Substitutions in a nanobody against a Flavobacterium BON domain-containing protein

The starting design was a nanobody modelled with all three CDR loops and part of its framework against a BON domain-containing protein from Flavobacterium sp. Its residues are numbered sequentially, not by an antibody scheme. All structures and binding effects here are model predictions, and experiments might show something different.

Target: MEENKIVQEIIENNIDFNLNVNTVNVSVIGNNVTLKGIVYSNEEKDQIENIAWNAYGVKSVSNQLSIYNETTNKRFYNSLI

Starting nanobody: QVQLVESGGGLVQAGGSLRLACIASGRTRGILEMAWFRQAPGKEREFVAAIVWSGGTTYYGESVKGRFTISRDNAKNTVYLQMNRLKPEDTAVYFCAALKINVDSDNPWDGTDFWGQGTQVTVSS

Computed backbone of the complex, before any changes:
């Protein structure tokens, strides 16, 4: 049984349950967690990092989450401007 | 990848209301926001409204502010457009769109737009 996958799934489920966010990639290698993707605020970024830290056995969290901004929204709107 | 299906279009008298729905299905992981656009014959496609998936922040085109409301159902990947005080100028095909990011990529901003087939809204005088 792969312990890394179990920890990854716990973290992913807690993110979905607590924040309803599906834009986050969780990678677990040994006791180390890496978080990638896009969130909408520093508060969400911090909350997701805390979820990762609270998983049993985690010794490090690399939080590489990016914050969504208006520049990304321009792709939806370029046909209007 | 993602299928968007609009419903709720039709014929309505000026001053009336309609509610459009858009259901996203398929590979919906990574949807960052969803939006409504419209296109009248002989005109360019016009932005109507958008909703950011997390947190629910909304945006509106100037011509519809105060009359239209975008919302979503958290449990069902469904977005709604409530259209009130409709005018003949609102007559158009209304398209649902989704912006999906590539969650597994080192560059998640290489997102892709997905579009529905559209639903006709006709507002008569």
């Amino acid at each position: 049984m792969e312990e890394n996958k179990i920890v990854q799934e716990i973290i992913e489920n807690n993110i979905d349950f607590n924040l309803n966010v599906n834009t986050v990639n969780v990678s677990v290698i040994g006791n180390n967690v890496t978080l990638k993707g896009i969130v909408y605020s520093n508060e969400e970024k911090d909350q997701i990092e805390n979820i990762a830290w609270n998983a049993y056995g985690v010794k490090s969290v690399s939080n590489q989450l990016s914050i969504y901004n208006e520049t990304t929204n321009k792709r939806f709107y370029n046909s209007l401007i | 990848q993602v299928q968007l299906v609009e419903s709720g279009g039709g014929l309505v008298q000026a001053g009336g209301s309609l509610r459009l729905a858009c259901i996203a299905s398929g590979r919906t992981r990574g949807i960052l926001e969803m939006a409504w656009f419209r296109q009248a014959p002989g005109k360019e496609r016009e932005f109507v409204a958008a909703i950011v998936w997390s947190g629910g922040t909304t945006y509106y085109g100037e011509s519809v502010k105060g009359r239209f409301t975008i919302s979503r159902d958290n449990a069902k990947n469904t977005v709604y457009l409530q259209m009130n005080r409709l005018k003949p100028e609102d007559t158009a095909v209304y398209f649902c769109a989704a912006l999906k990011i590539n969650v597994d990529s080192d560059n998640p901003w290489d997102g892709t737009d997905f579009w529905g087939q559209g639903t006709q809204v006709t507002v008569s005088s």

CDR1 formed hydrogen bonds with the target's N22 and V24, while CDR2 sat by target Y40 and E44. CDR3 lay across the target's T23, N25 and I38. Nanobody A35, F37, A97 and L99 gathered around F76, on a helix near the target's C-terminus.

The first mutant combined W53R and G55R in CDR2. W53 had only grazed the target's N22 and Y40, and G55 had made no lasting contact. Predicted affinity increased, and this mutant became the current lead. R53 remained peripheral, but R55 lay against target Y40 and formed a salt bridge with E44. A long, positive side chain reaching that acid is a plausible explanation, although the substitutions were not tested separately.

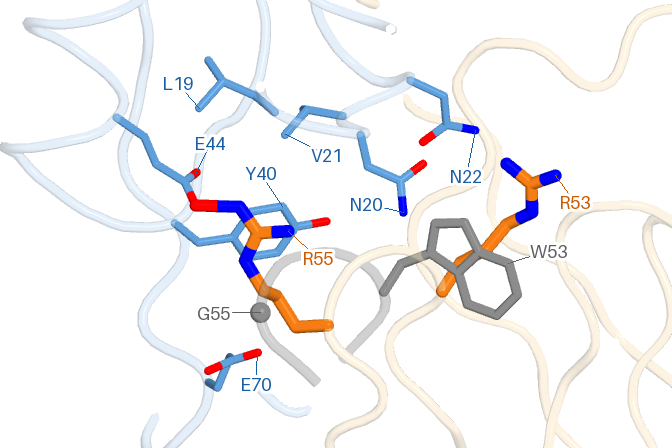
G55R and W53R near target N22, Y40 and E44, with old side chains in gray, new ones in orange and target residues in blue. The close-ups each come from a single predicted structure, whose polar contacts are dashed; the description keeps to bonds found in a majority of the models.

L99F and W109Y followed in CDR3. L99 had touched the target's R75 and F76, while W109 had contacted I38, Y68, N73 and R75. The pair raised predicted affinity and was carried forward. F99 met target F76, and Y109 rested against I38, T72 and N73 while hydrogen bonding to the backbone of N69. Either the pairing of aromatic rings or the anchoring of the tyrosine hydroxyl may have helped.

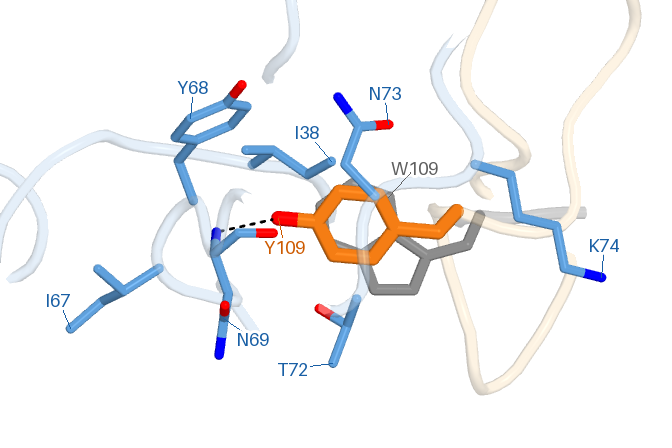
W109Y with target I38, N69, T72 and N73.

The next mutant carried S54T and Y109M. S54 had hydrogen bonded to the target's N20 and N22 and touched Y40, while Y109 had bridged I38 and the N69 to N73 stretch. Predicted affinity decreased, so the current lead stayed. T54 bonded to target Y40 in place of the asparagines, and M109 touched only Y68. Both positions had given up polar contacts, so either could have been responsible.

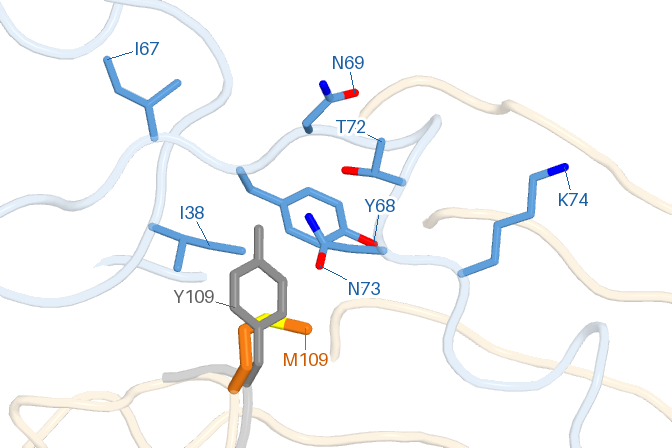
Y109M with target I38, Y68, N69 and N73.

S54D changed that same serine, by the target's N20, N22 and Y40, on its own. This brought an increase in predicted affinity, and the mutant became the current lead. D54 hydrogen bonded to both the backbone and side chain of target N22 and fitted against V21 and Y40. Its short carboxylate probably suited the NH groups that this loop offered.

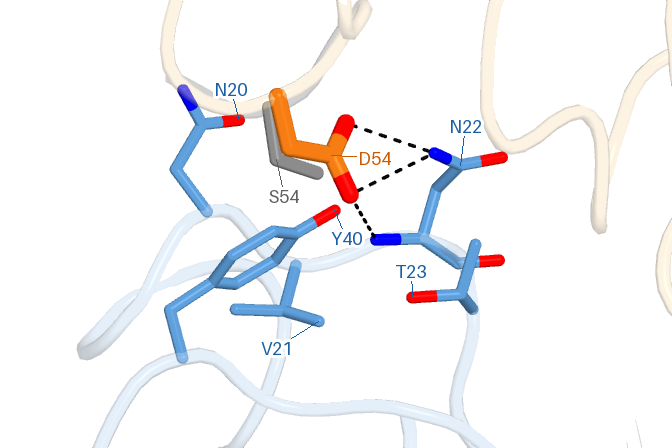
S54D beside target N20, V21, N22 and Y40.

V103Q was then paired with D113V in CDR3. V103 had leaned on the target's N25, and D113 had formed a salt bridge with R75. Predicted affinity was essentially unchanged, and neither substitution was kept. Q103 still touched target N25, while V113 met F76 and L80. Nanobody F37 and A97 lost contact with that phenylalanine, suggesting an exchange of contacts with no net benefit.

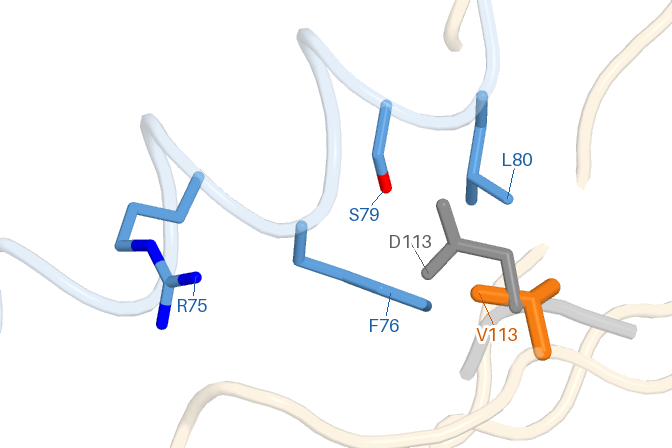
D113V among target R75, F76 and L80.

Another mutant joined D113V with A50F in CDR2, replacing the partner of target R75 and an alanine that had just brushed target Y77. The prediction showed about the same affinity as the current lead. F50 reached the target's N73 and F76, and V113 also touched F76. The added nonpolar contact may have been offset by the loss of the salt bridge and of the hydrogen bond from nanobody Y59 to target Y68.

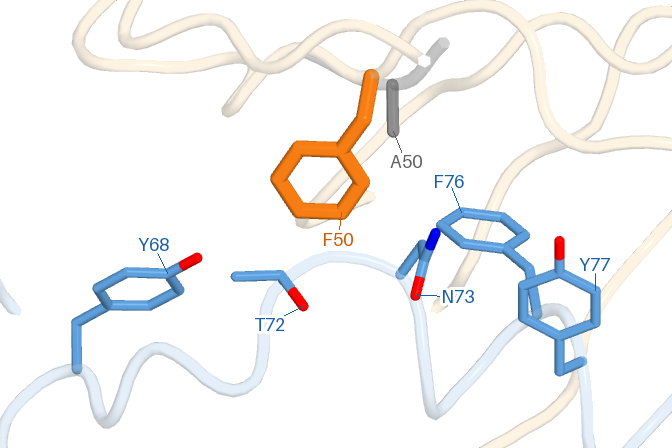
A50F near target N73, F76 and Y77.

N102D accompanied D113V next. N102 had made no consistent contact, whereas D113 had paired with target R75. Predicted affinity held steady, and the pair was set aside. D102 found no partner either, so its new charge apparently had little to act on, and V113 again met the target's F76 and L80.

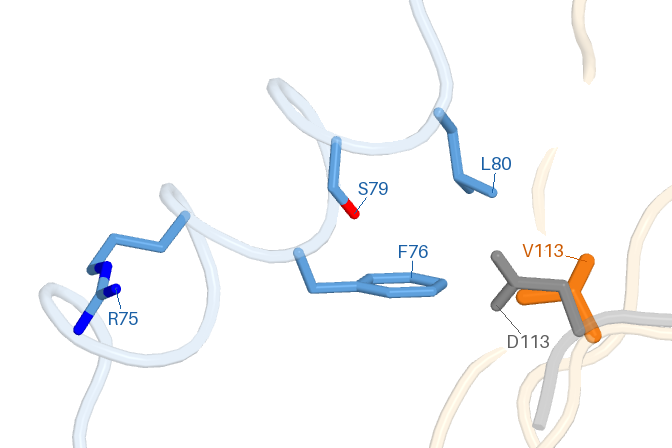
D113V with target R75, F76, S79 and L80.

D113V was also tested alone, removing the charge opposite target R75. There was no appreciable change in predicted affinity. V113 contacted the target's F76 and L80, and nanobody F37, R45 and W115 also reached L80, while A97 and F99 lost contacts with the helix. The salt bridge seemed replaceable, and the substitutions previously paired with this valine had probably contributed little.

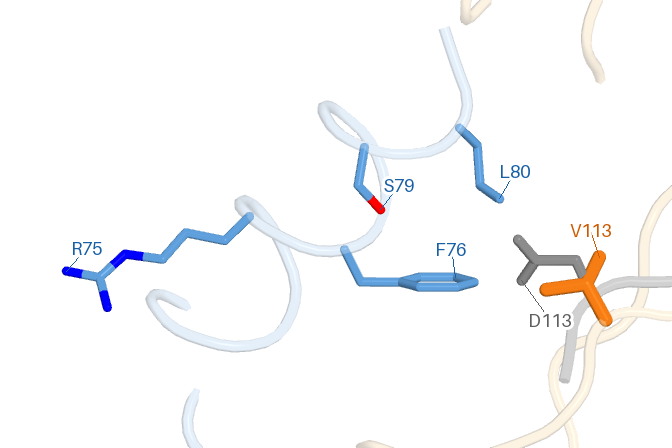
D113V beside target R75, F76 and L80.

A98W put a large ring in CDR3 where alanine had only skimmed target F76. The mutant matched the current lead in predicted affinity and was not retained. W98 made no steady contact with the target, so its bulk was probably directed away from the interface.

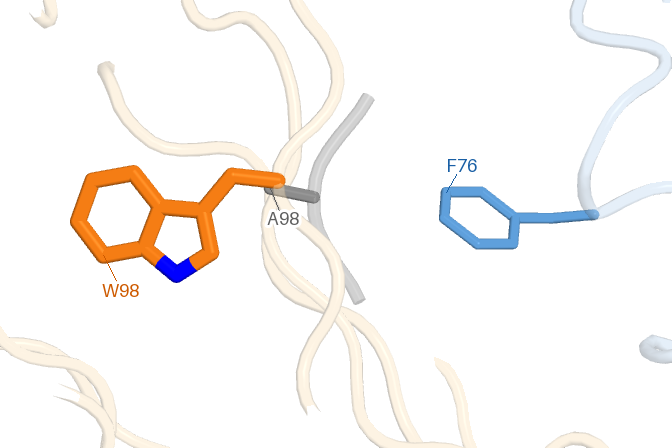
A98W and target F76.

A98V came together with I101N. A98 had lain at the edge of target F76, while I101 had nestled against T23, G37 and I38. Predicted affinity fell. V98 remained marginal, N101 kept only a faint contact with target T23, and nanobody Y109 lost its bond to target N69. Since position 98 had tolerated tryptophan, the likelier cause was placing a polar amide on a patch that suited isoleucine.

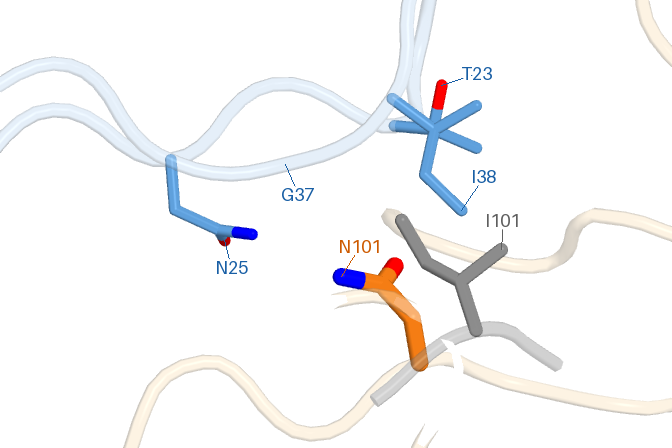
I101N near target T23, G37 and I38.

V52W enlarged a CDR2 valine that had sat against the target's Y40 and Y68. A large decrease in predicted affinity followed. W52 touched both tyrosines, hydrogen bonded to Y40 and reached E70, but nanobody L32, E33 and D54 lost contacts with target I38, N73 and N22, respectively. The indole probably displaced its neighbours, showing how a residue can gain contacts while the interface as a whole suffers.

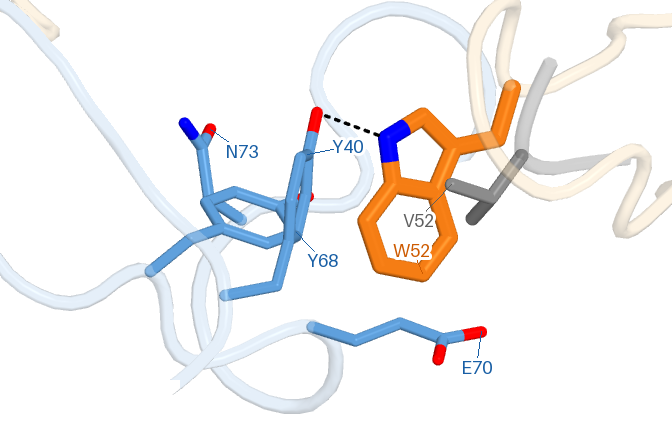
V52W among target Y40, Y68 and E70.

R29Y in CDR1 was combined with the reversion D54S. R29 had formed a salt bridge with target D16 and a hydrogen bond to the V24 backbone, and D54 had gripped N22. Predicted affinity was lower than for the current lead. Y29 kept the bond to target V24 but lost the salt bridge, while S54 lacked the contacts with V21 and the N22 backbone. The earlier comparison of serine with aspartate suggested that the reversion explained at least part of the decrease.

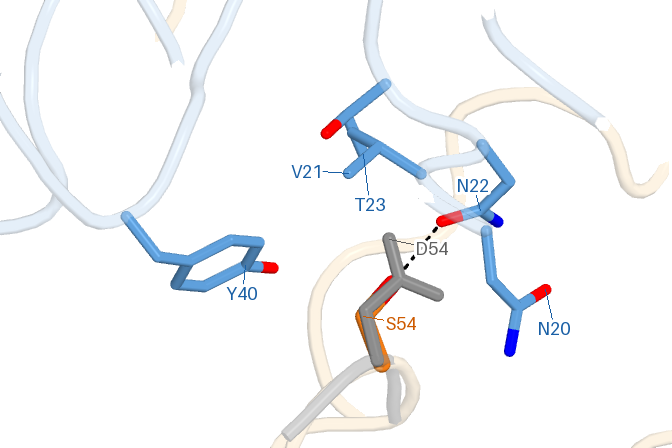
D54S beside target V21, N22 and Y40.

A35I and D54H altered a CDR1 alanine touching target F76 and the aspartate bonded to target N22. Predicted affinity dropped sharply. I35 made only a glancing contact with the target's R75, and nanobody F37 and A97 also lost hold of F76. H54 bonded to target N20 and E44 in place of N22. Crowding near the helix, loss of the aspartate's bonds, or both could have caused the drop.

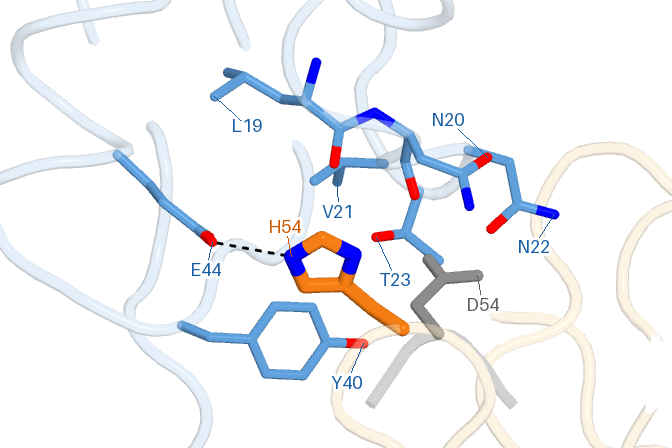
D54H with target N20, N22, Y40 and E44.

D113N exchanged the acid paired with target R75 for a neutral amide. This left predicted affinity about where it was, and the current lead stayed. N113 touched the target's F76 and L80 and hydrogen bonded to S79. As with valine, the new contacts seemed to balance the lost ones.

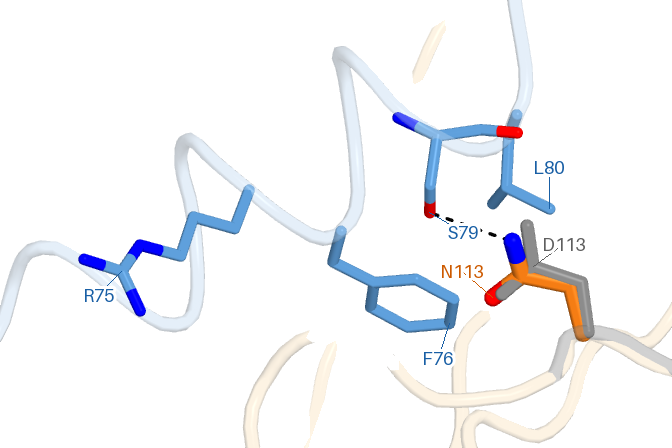
D113N near target R75, F76, S79 and L80.

G30Q added a side chain in CDR1 where glycine had bonded to target N22 through its backbone. Predicted affinity was much the same, and the substitution was not adopted. Q30 preserved those bonds and added nothing, as might be expected when the main chain does the work.

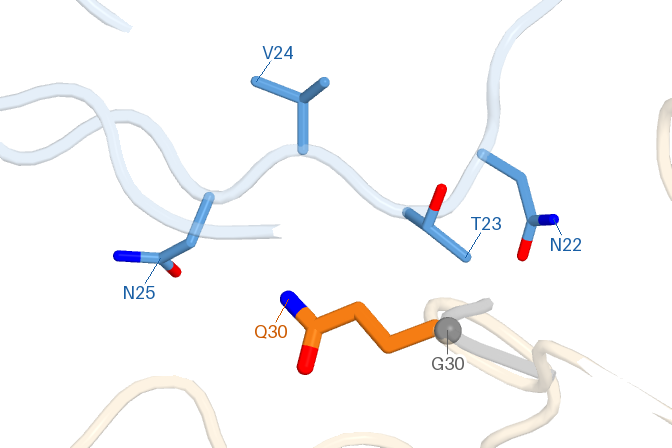
G30Q beside target N22, T23 and V24.

T28N and I31K changed CDR1 residues with only light contacts, T28 with target N22 and I31 with N22 and T23. Predicted affinity decreased greatly. The mutant could not be placed reliably on the target, so contacts offered no explanation. One possibility is that I31 had supported the shape of its loop, but neither substitution was tested alone.

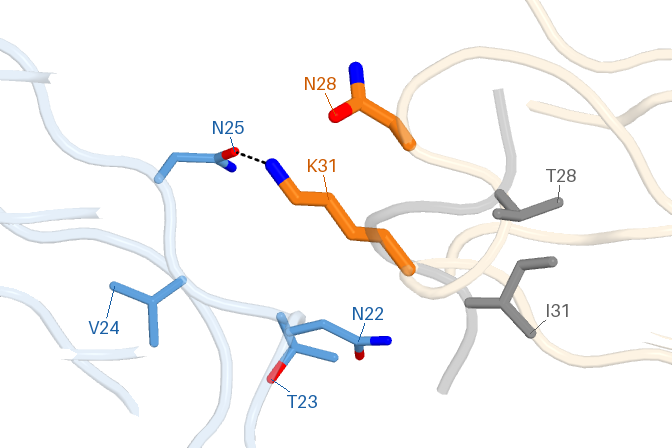
I31K and T28N near target N22 and T23.

D113R reversed the charge that had paired with target R75. The modelled affinity hardly moved, leaving the current lead in place. R113 lay against the target's F76 and L80, while nanobody A35, F37 and A97 lost contact with F76. This position evidently did not need a particular charge.

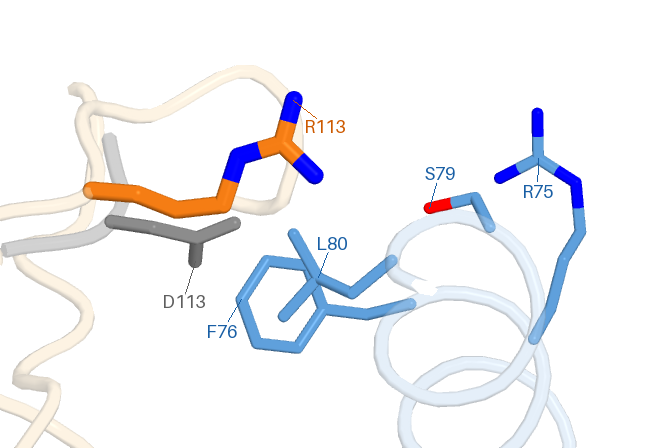
D113R with target R75, F76 and L80.

G30I was paired with the reversion R55G. G30 had made backbone bonds to target N22, while R55 had bonded to the backbones of L19 and N20, rested on Y40 and paired with E44. The result was a steep decrease in predicted affinity. No dependable binding arrangement emerged, so new contacts could not be assessed. Losing the well-connected arginine was a likely contributor, though a branched isoleucine at position 30 may also have disturbed CDR1.

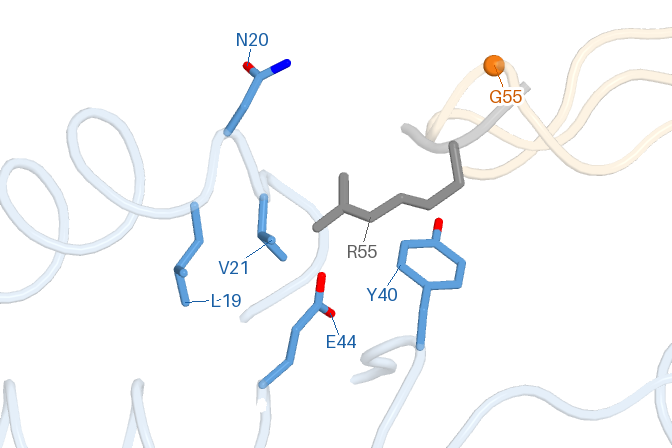
R55G near target L19, N20, Y40 and E44.

The best design overall carried W53R, S54D, G55R, L99F and W109Y. Its predicted affinity was far higher than that of the starting design, and its modelled interface was of moderate confidence.

Final nanobody: QVQLVESGGGLVQAGGSLRLACIASGRTRGILEMAWFRQAPGKEREFVAAIVRDRGTTYYGESVKGRFTISRDNAKNTVYLQMNRLKPEDTAVYFCAAFKINVDSDNPYDGTDFWGQGTQVTVSS

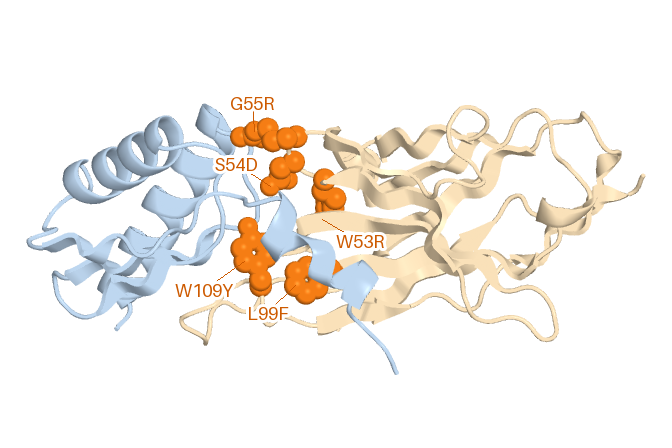
The final complex, with the target in pale blue, the nanobody in pale orange and side chains that differ from the start as orange spheres.

For this target, the predictions favor a short acid at nanobody position 54 to bond with target N22, an arginine at 55 to reach across target Y40 to E44, and a compact valine at 52 against the target's tyrosines. In CDR3, they favor a hydrophobic residue at 101 over target I38, and the combination of phenylalanine at 99 against target F76 with tyrosine at 109 bonded to target N69. The best model also kept nanobody R29 paired with target D16 and a small alanine at 35 beside target F76. Apart from positions 52 and 54, these preferences rest on paired substitutions and are less certain.

The predictions argue against bulk at nanobody position 52 and, more tentatively, against a larger residue at 35, a polar one at 101, removing the arginine at 55, or changing 28 and 31 together. Positions 98, 102, 103 and 113 accepted substitutions without predicted gain. Added contacts should therefore be weighed against those that neighbouring residues lose.